Scientist: The target is a bacterial xylose isomerase-like TIM barrel domain-containing protein. Which part of it forms the site?

Colleague: Mainly a strand, a helix and the adjoining loops toward its C-terminal end, with a patch near the N-terminus. All structures and outcomes here are computed, not measured, and binding changes reflect how a prediction model rates each variant's interface.

Scientist: The target's sequence is: MRETIRLAEQWDIPNIIVFSGNRQGLEDRQGAEIAAEGLARLTRTAEDAGVTLIMELLNSKIDHKDYQCDRTAWGIEVCKMVNSPRVRLLYDIYHMQIMEGDIIRTINENHHYFAHYHTAGNPGRHELDENQEIQYPAIMRALLHTGYQGFVGQEFIPLGDPVAGLKQAFDLCNVSLEPELENV

The starting design, a 65-residue minibinder, is: MVHENSFKPEKGQPELARKWIEELRANDKAAAEAFAELAEYMGAIKYRAFKDDDGNLYGLYEVKN

In silico complex, binder last:
């Protein structure tokens, strides 16, 4: 991992995705203590390089059975235990729609712990088309309101041309903040 | 923007999408051209592309707000 951090610094890559691993019978608190201990060993290297380790929130319902970091609150507890500005979360909107929903409230309340975001369509983890349920324009506006200046990653399994799917996702997520002078 | 799973053949994926993804993973020039096309489409002021140890392709794009 330390060599990966040095390469990310050299290539000006701001974030490195890390994973919690599986529960394998660990209780939530015990799992959080183990994850925090492991990440704490890397905090100095990450801080010196100006690189953020982002633990990805994944769904354990469908895609990553037994994965431990499958709740936002658990991921945040790990970040609090490590207590480093270079250890944060990847808030994966697709995965957290499956596990928790309540996406905009979660972002508004917890955005200080989120250093990167991923998208995909649900159900199916496909393109951001009219057949998927997640309201990305509203979510992206909420993200902008938090002052987020980082990246939004497109991570889906294409049914059609992957480049067209990425353009579609960009167009849907490329929102702006405009005053609403005529609402109510 | 990066598609870890979009560049892997998956069960039930249309044959054309799977074949296209396999070509990008096997051909660095084709991948670079796809990322350049996306950068132009987005109006990106800066982008970087790289491949991880598993062969997954990543693009990071800076787009001026």

Each variant is compared with its parent, the best design so far. What's the effect of E62M on binding?

Colleague: Negative, as predicted. The edit replaces an acid on the binder's third strand with nonpolar methionine. Neither the start nor the variant docks reliably, so no contact explains the drop.

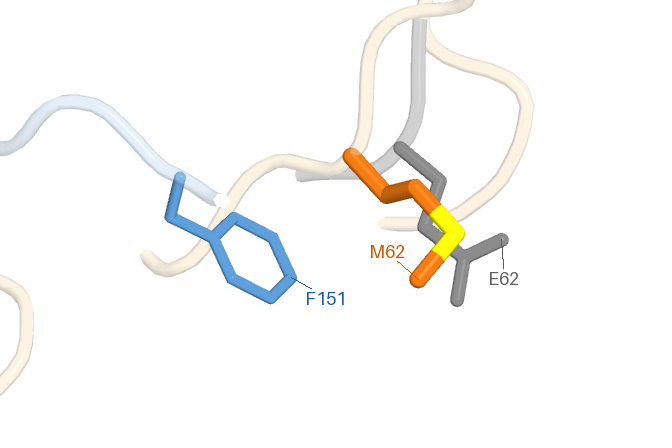
E62M beside target Phe151, with the old side chain gray, the new one orange and target residues blue. These views use one predicted model apiece and draw its polar contacts as dashes; the discussion ignores those that don't recur across predictions.

Scientist: How does Y41R alter the way the binder recognises the target?

Colleague: Predicted recognition worsens. An aromatic ring on the binder's second helix becomes a flexible, positively charged side chain, and the binder's placement stays uncertain.

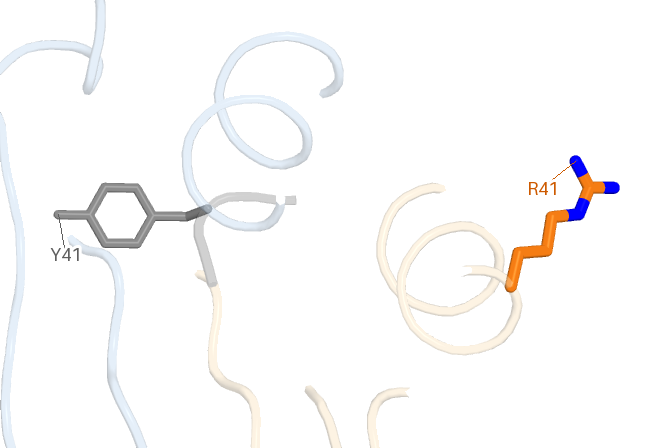
Y41R, with the old binder laid onto the new pose and no target residue near enough to draw.

Scientist: Is E37R an upgrade over the parent?

Colleague: No, it's a predicted downgrade. It turns a negative charge positive on that same helix, with no dependable contacts before or after.

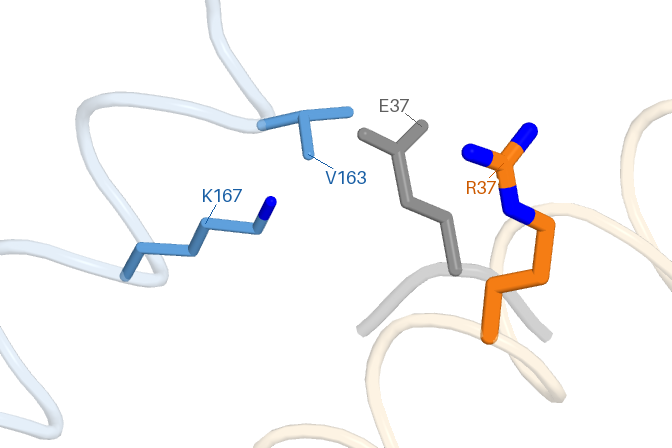
E37R with target Val163 and Lys167.

Scientist: I'm thinking about L38D. Worth it?

Colleague: Probably not; binding is predicted to fall. Aspartate is charged and suits helices less well than leucine, so it may unsettle the binder's second helix, but there's no trustworthy pose to check.

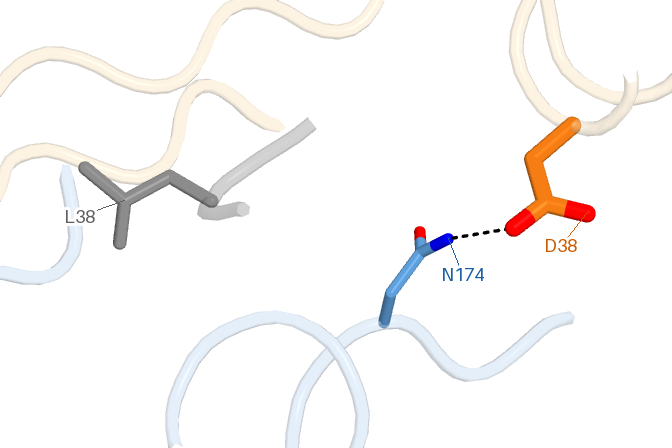
L38D with target Asn174, the old binder laid onto the new pose.

Scientist: What's the effect of M42Y?

Colleague: Negative, in the model. A flexible methionine on the second helix becomes a bulkier, stiffer ring, and the binder still has no settled position.

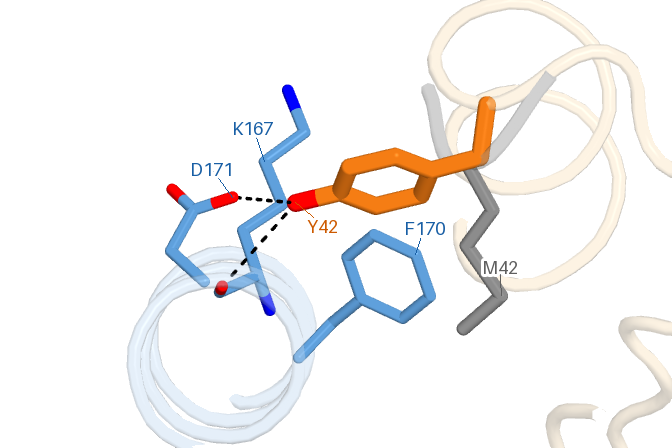
M42Y with target Lys167, Phe170 and Asp171.

Scientist: How does Y41W alter recognition?

Colleague: It's predicted to worsen. Tryptophan keeps this helix position aromatic but enlarges it and removes the hydroxyl. The docking is too uncertain to say which matters.

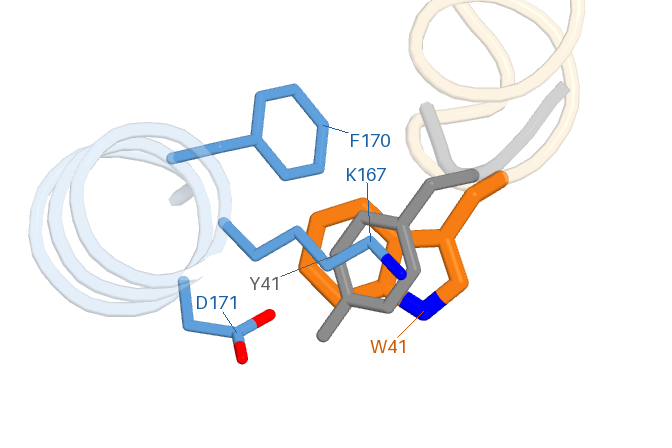
Y41W with target Lys167, Phe170 and Asp171.

Scientist: Is P14V an upgrade?

Colleague: No, a computed downgrade. Replacing proline frees a backbone NH in a binder loop, but that brings no reliable pose here.

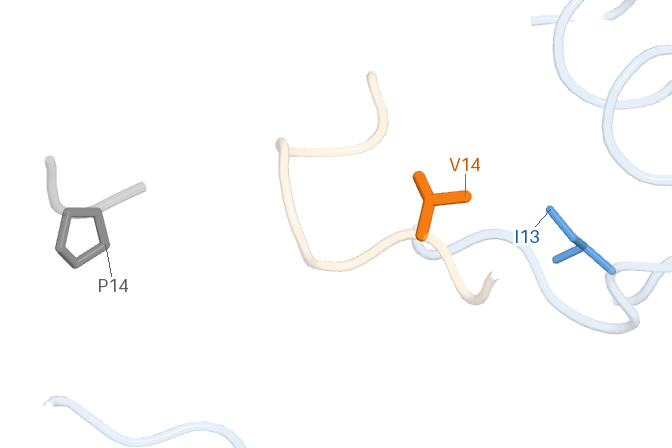
P14V with target Ile13, the old binder laid onto the new pose.

Scientist: Would R48V be worth it?

Colleague: Probably not; weaker binding is expected. Valine generally suits strands, but it takes reach and positive charge from the binder's second strand. The complex remains too ill-defined to show a cause.

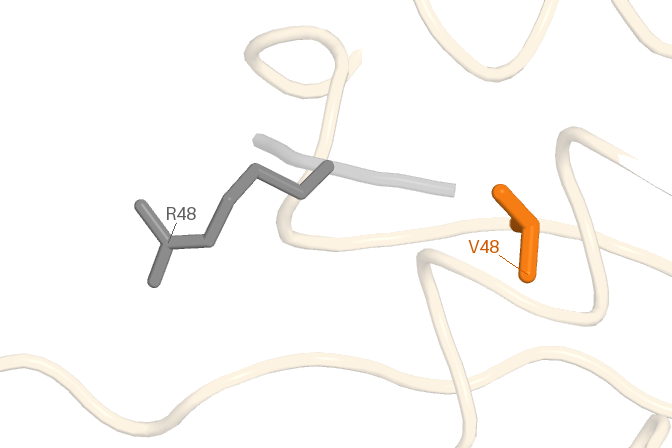
R48V, with the old binder laid onto the new pose and no target residue close enough to show.

Scientist: And the effect of E37Q?

Colleague: Negative, by prediction. Glutamine keeps roughly the size of the helix's glutamate without its charge. No firm contacts account for the result, and the start remains the parent.

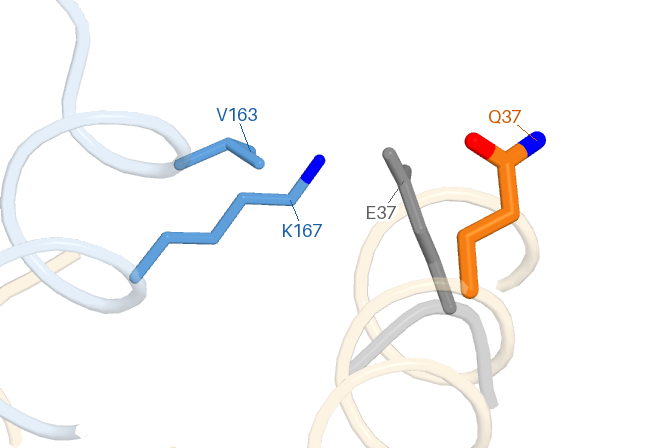
E37Q with target Val163 and Lys167.

Scientist: How do H3F, P14S and R48K together alter recognition?

Colleague: Predicted recognition improves greatly, and this variant becomes the parent. The binder now has a well-defined pose. Phe3, on its first strand, nestles against target Val152, Phe170 and Cys173. In the binder's loop, Ser14 makes a backbone-to-backbone hydrogen bond with target Pro158, and both touches target Leu159 and bonds to its backbone. Binder Lys48 hydrogen-bonds to the backbone of target Trp11.

That nonpolar patch plausibly suits phenylalanine better than the more polar histidine, and serine offers hydrogen-bond donors that proline lacks. A free backbone NH alone seems insufficient, since Val14 has one too. The edits arrive together, so none can take sole credit.

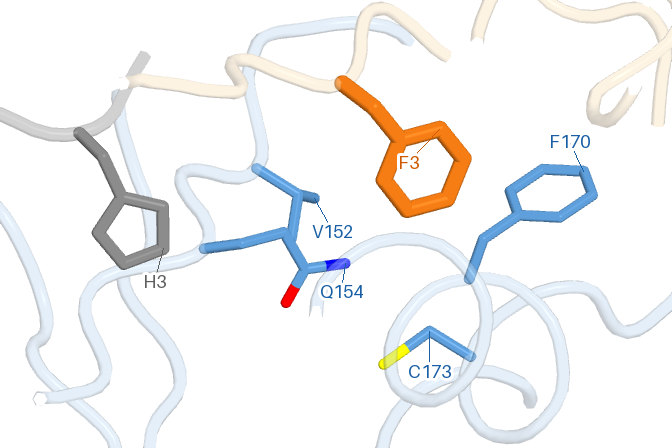
H3F with target Val152, Gln154, Phe170 and Cys173, the old binder laid onto the new pose.

Scientist: Is F3W with Q13M and Y41K an upgrade?

Colleague: No, it's a large predicted downgrade, and the pose becomes unreliable. In the parent, Phe3 occupies the nonpolar patch, loop residue Gln13 rests on target Ile157 and Pro158, and Tyr41 lies along target Lys167, Phe170 and Asp171, hydrogen-bonding to the aspartate. Tryptophan may be too big, and lysine may be repelled by Lys167, but the effects can't be separated.

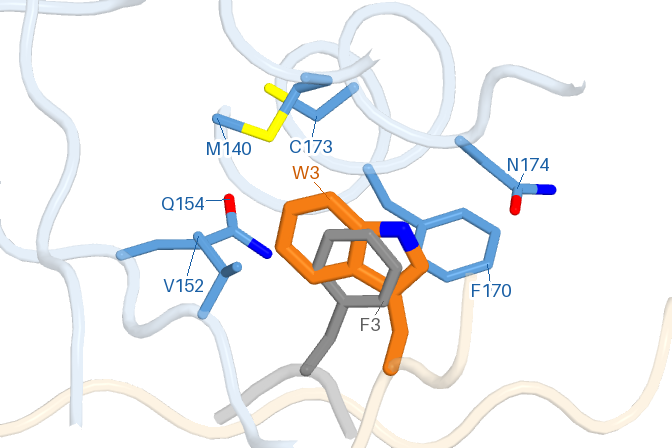
F3W with target Met140, Val152, Gln154, Phe170, Cys173 and Asn174.

Scientist: What about F3N alone? Worth it?

Colleague: Probably not; binding is predicted to fall sharply, and the binder no longer docks convincingly. This isolates binder position 3. Small, polar asparagine presumably can't cover target Val152, Phe170 and Cys173 as the phenyl ring does.

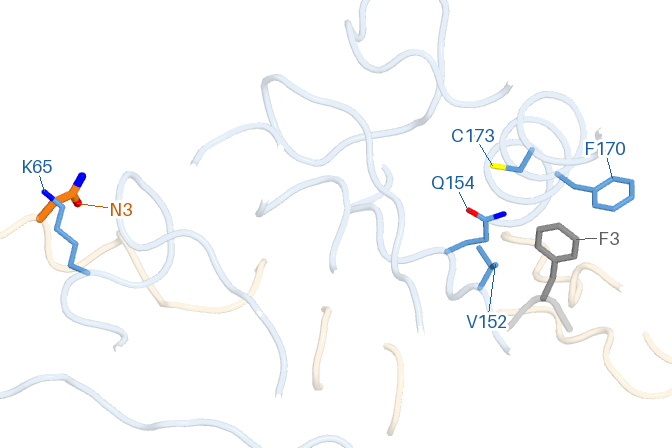
F3N laid onto the earlier design's pose, with target residues including Val152, Phe170 and Cys173.

Scientist: What's the combined effect of V2H, D53R and N65R?

Colleague: Neutral, in the prediction, so the parent stays. On the binder's first strand, His2 keeps valine's backbone hydrogen bonds with target Gly150 and Val152 and its contact with Phe151. In the binder's loops, Arg53 forms a salt bridge to target Glu3 where aspartate has no steady partner, while Arg65 loses asparagine's contact with target Leu144. These changes may cancel, or each may matter little.

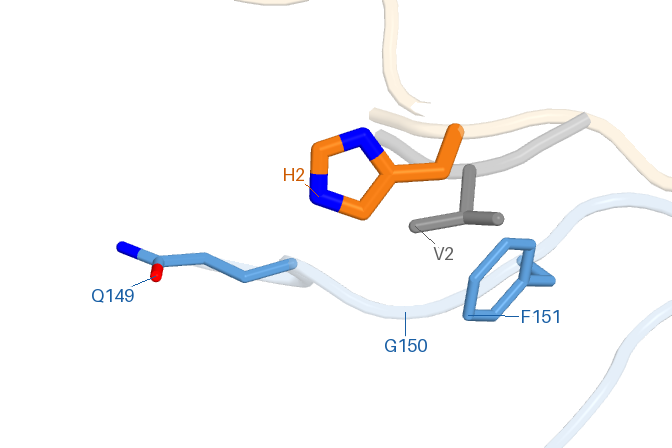
V2H with target Gln149, Gly150 and Phe151.

Scientist: How does V2K alter recognition?

Colleague: Modelled recognition improves, making this the parent. Lys2 keeps the backbone bond with target Val152 and the contact with Phe151. It now leans on target Gly150 instead of bonding to it, and hydrogen-bonds to the backbone of Gln149. Nearby, binder Met1 trades target Tyr148 for Asn174 and Val175, and binder Phe3 also reaches Asn174, though binder Asn65 leaves target Leu144. Lysine's long stem and donor tip may help by reaching the target's loop while preserving strand pairing.

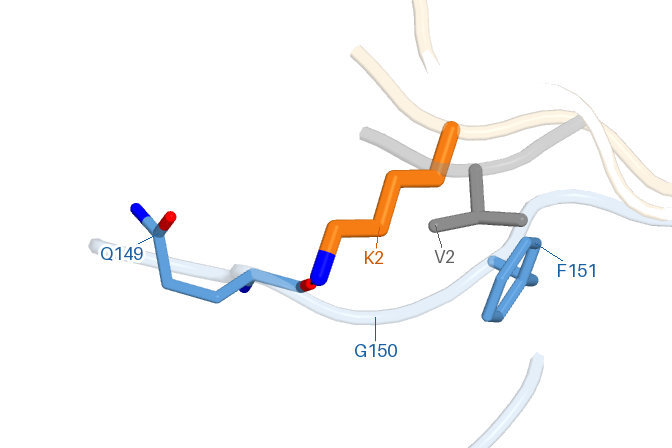
V2K with target Gln149, Gly150 and Phe151.

Scientist: Is K8R with I21E and L60H an upgrade?

Colleague: No, a predicted downgrade. Arg8, in a binder loop, retains lysine's salt bridge to target Glu155. His60, on the third strand, still touches target Phe151, though it's more polar than leucine. On the first helix, Glu21 loses isoleucine's contact with target Pro162. Poorer nonpolar packing is a plausible cause, but no single edit can be blamed.

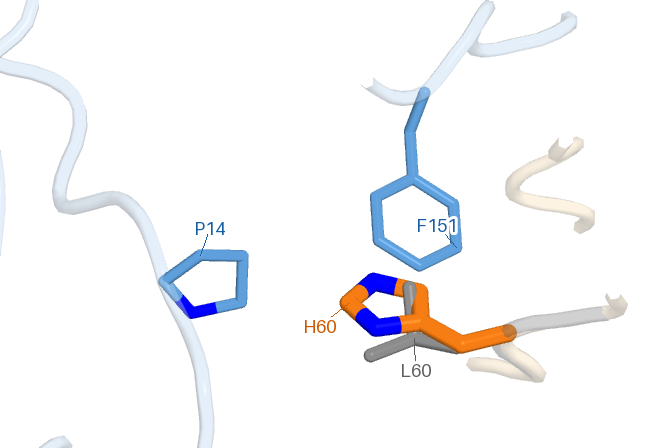
L60H with target Pro14 and Phe151.

Scientist: I'm thinking about K2I, M42W and L60I together. Worth it?

Colleague: Probably not; a steep fall in binding is predicted. Ile2 returns to valine's pattern of contacts, losing the bond to target Gln149. Trp42 adds target Leu166 to methionine's contact with Phe170, and Ile60 adds target Ile13 to leucine's contact with Phe151. Meanwhile, binder Met1 leaves target Met140, Asn174 and Val175 for Tyr148. The shift at the binder's N-terminus might outweigh the added contacts, although the responsible edit is unclear.

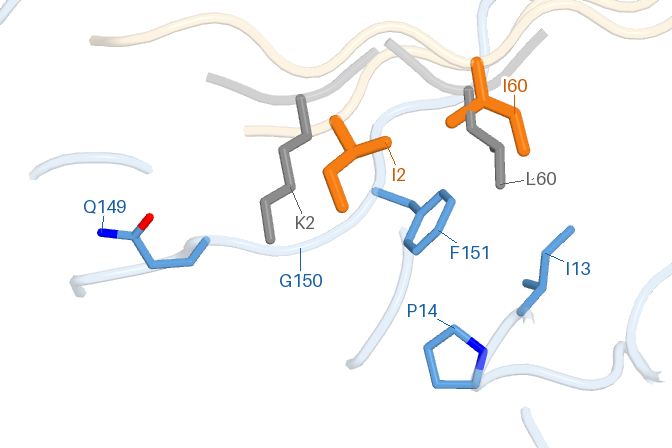
K2I and L60I with target Ile13, Pro14, Gln149, Gly150 and Phe151.

Scientist: What's the effect of W20R?

Colleague: Positive, the model predicts, so this becomes the parent. On the binder's first helix, Trp20 contacts target Pro162 and Val163. Arg20 keeps only Pro162, while binder Leu16 gains contact with target Gly160 and Asp161. Removing the bulky ring may let the helix settle against that loop. Arginine's charge could also suit the nearby aspartate, but no salt bridge appears.

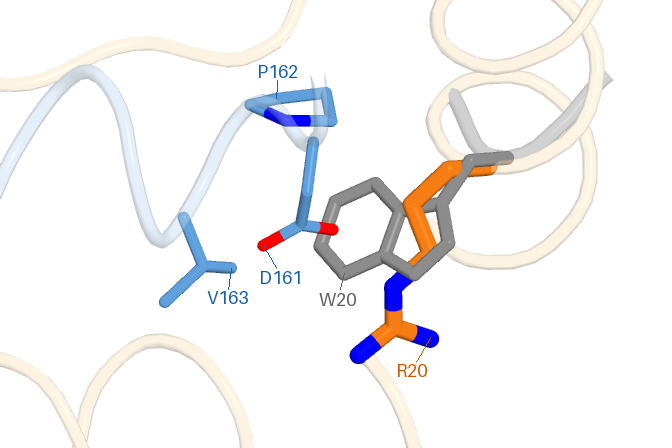
W20R with target Asp161, Pro162 and Val163.

Scientist: How do F3H, L16F and F50G alter recognition?

Colleague: Predicted recognition worsens greatly, with no dependable pose left, so the parent stays. In the parent, Phe3 covers the nonpolar patch, Leu16 meets target Gly160 and Asp161, and second-strand Phe50 touches target Ile13. Histidine adds polarity at position 3, phenylalanine adds bulk at 16, and glycine removes the side chain at 50. The result is consistent with F3N, but any of these edits could contribute.

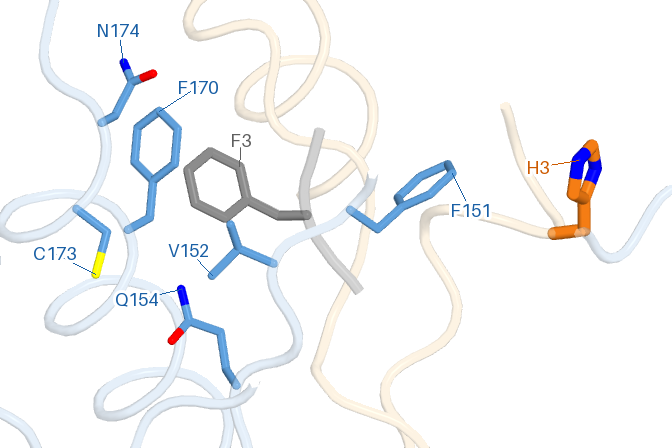
F3H laid onto the earlier design's pose, with target residues including Val152, Phe170, Cys173 and Asn174.

Scientist: Which design ranks best overall?

Colleague: The one carrying V2K, H3F, P14S, W20R and R48K. Its predicted binding is far better than the start's, and its interface is modelled with confidence.

Its sequence is: MKFENSFKPEKGQSELARKRIEELRANDKAAAEAFAELAEYMGAIKYKAFKDDDGNLYGLYEVKN

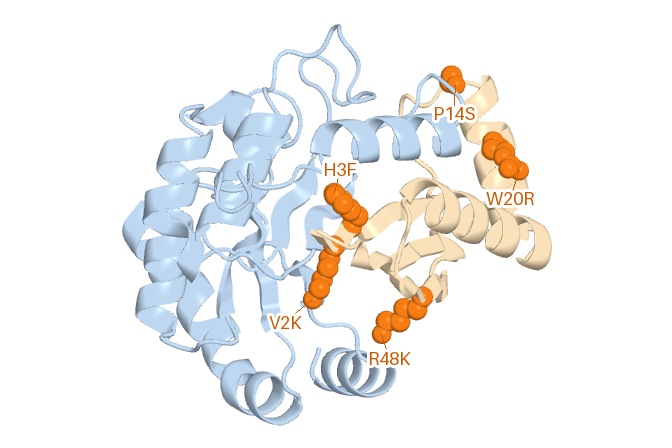
The whole final complex, with the target pale blue, the binder pale orange and side chains that differ from the start as orange spheres.

Scientist: So what does this target want from a binder?

Colleague: The predictions favor a first strand that pairs with the target's strand, through backbone bonds from binder Lys2 and Glu4 to target Val152 and Gln154. Phenylalanine at binder position 3, set against target Val152, Phe170 and Cys173, is the best-supported anchor. Lysine is preferred to valine at position 2, and arginine to tryptophan at 20.

Around that anchor, the favored design covers the target helix from Pro162 to Phe170 with nonpolar and aromatic side chains: binder Phe7, Ile21, Leu38, Tyr41 and Met42. Its Phe50 and Leu60 meet target Ile13 and Phe151, and its small, polar Ser14 bonds to the target's loop backbone. Binder Lys8, Glu37 and Lys48 form salt bridges with target Glu155, Lys167 and Asp12, respectively. The individual worth of these supporting contacts is less certain.

The predictions disfavor a small polar residue at position 3. They also caution, through combined edits only, against histidine or tryptophan there, charges at positions 21 and 41, and extra bulk at 42. Added contacts alone don't ensure better predicted binding.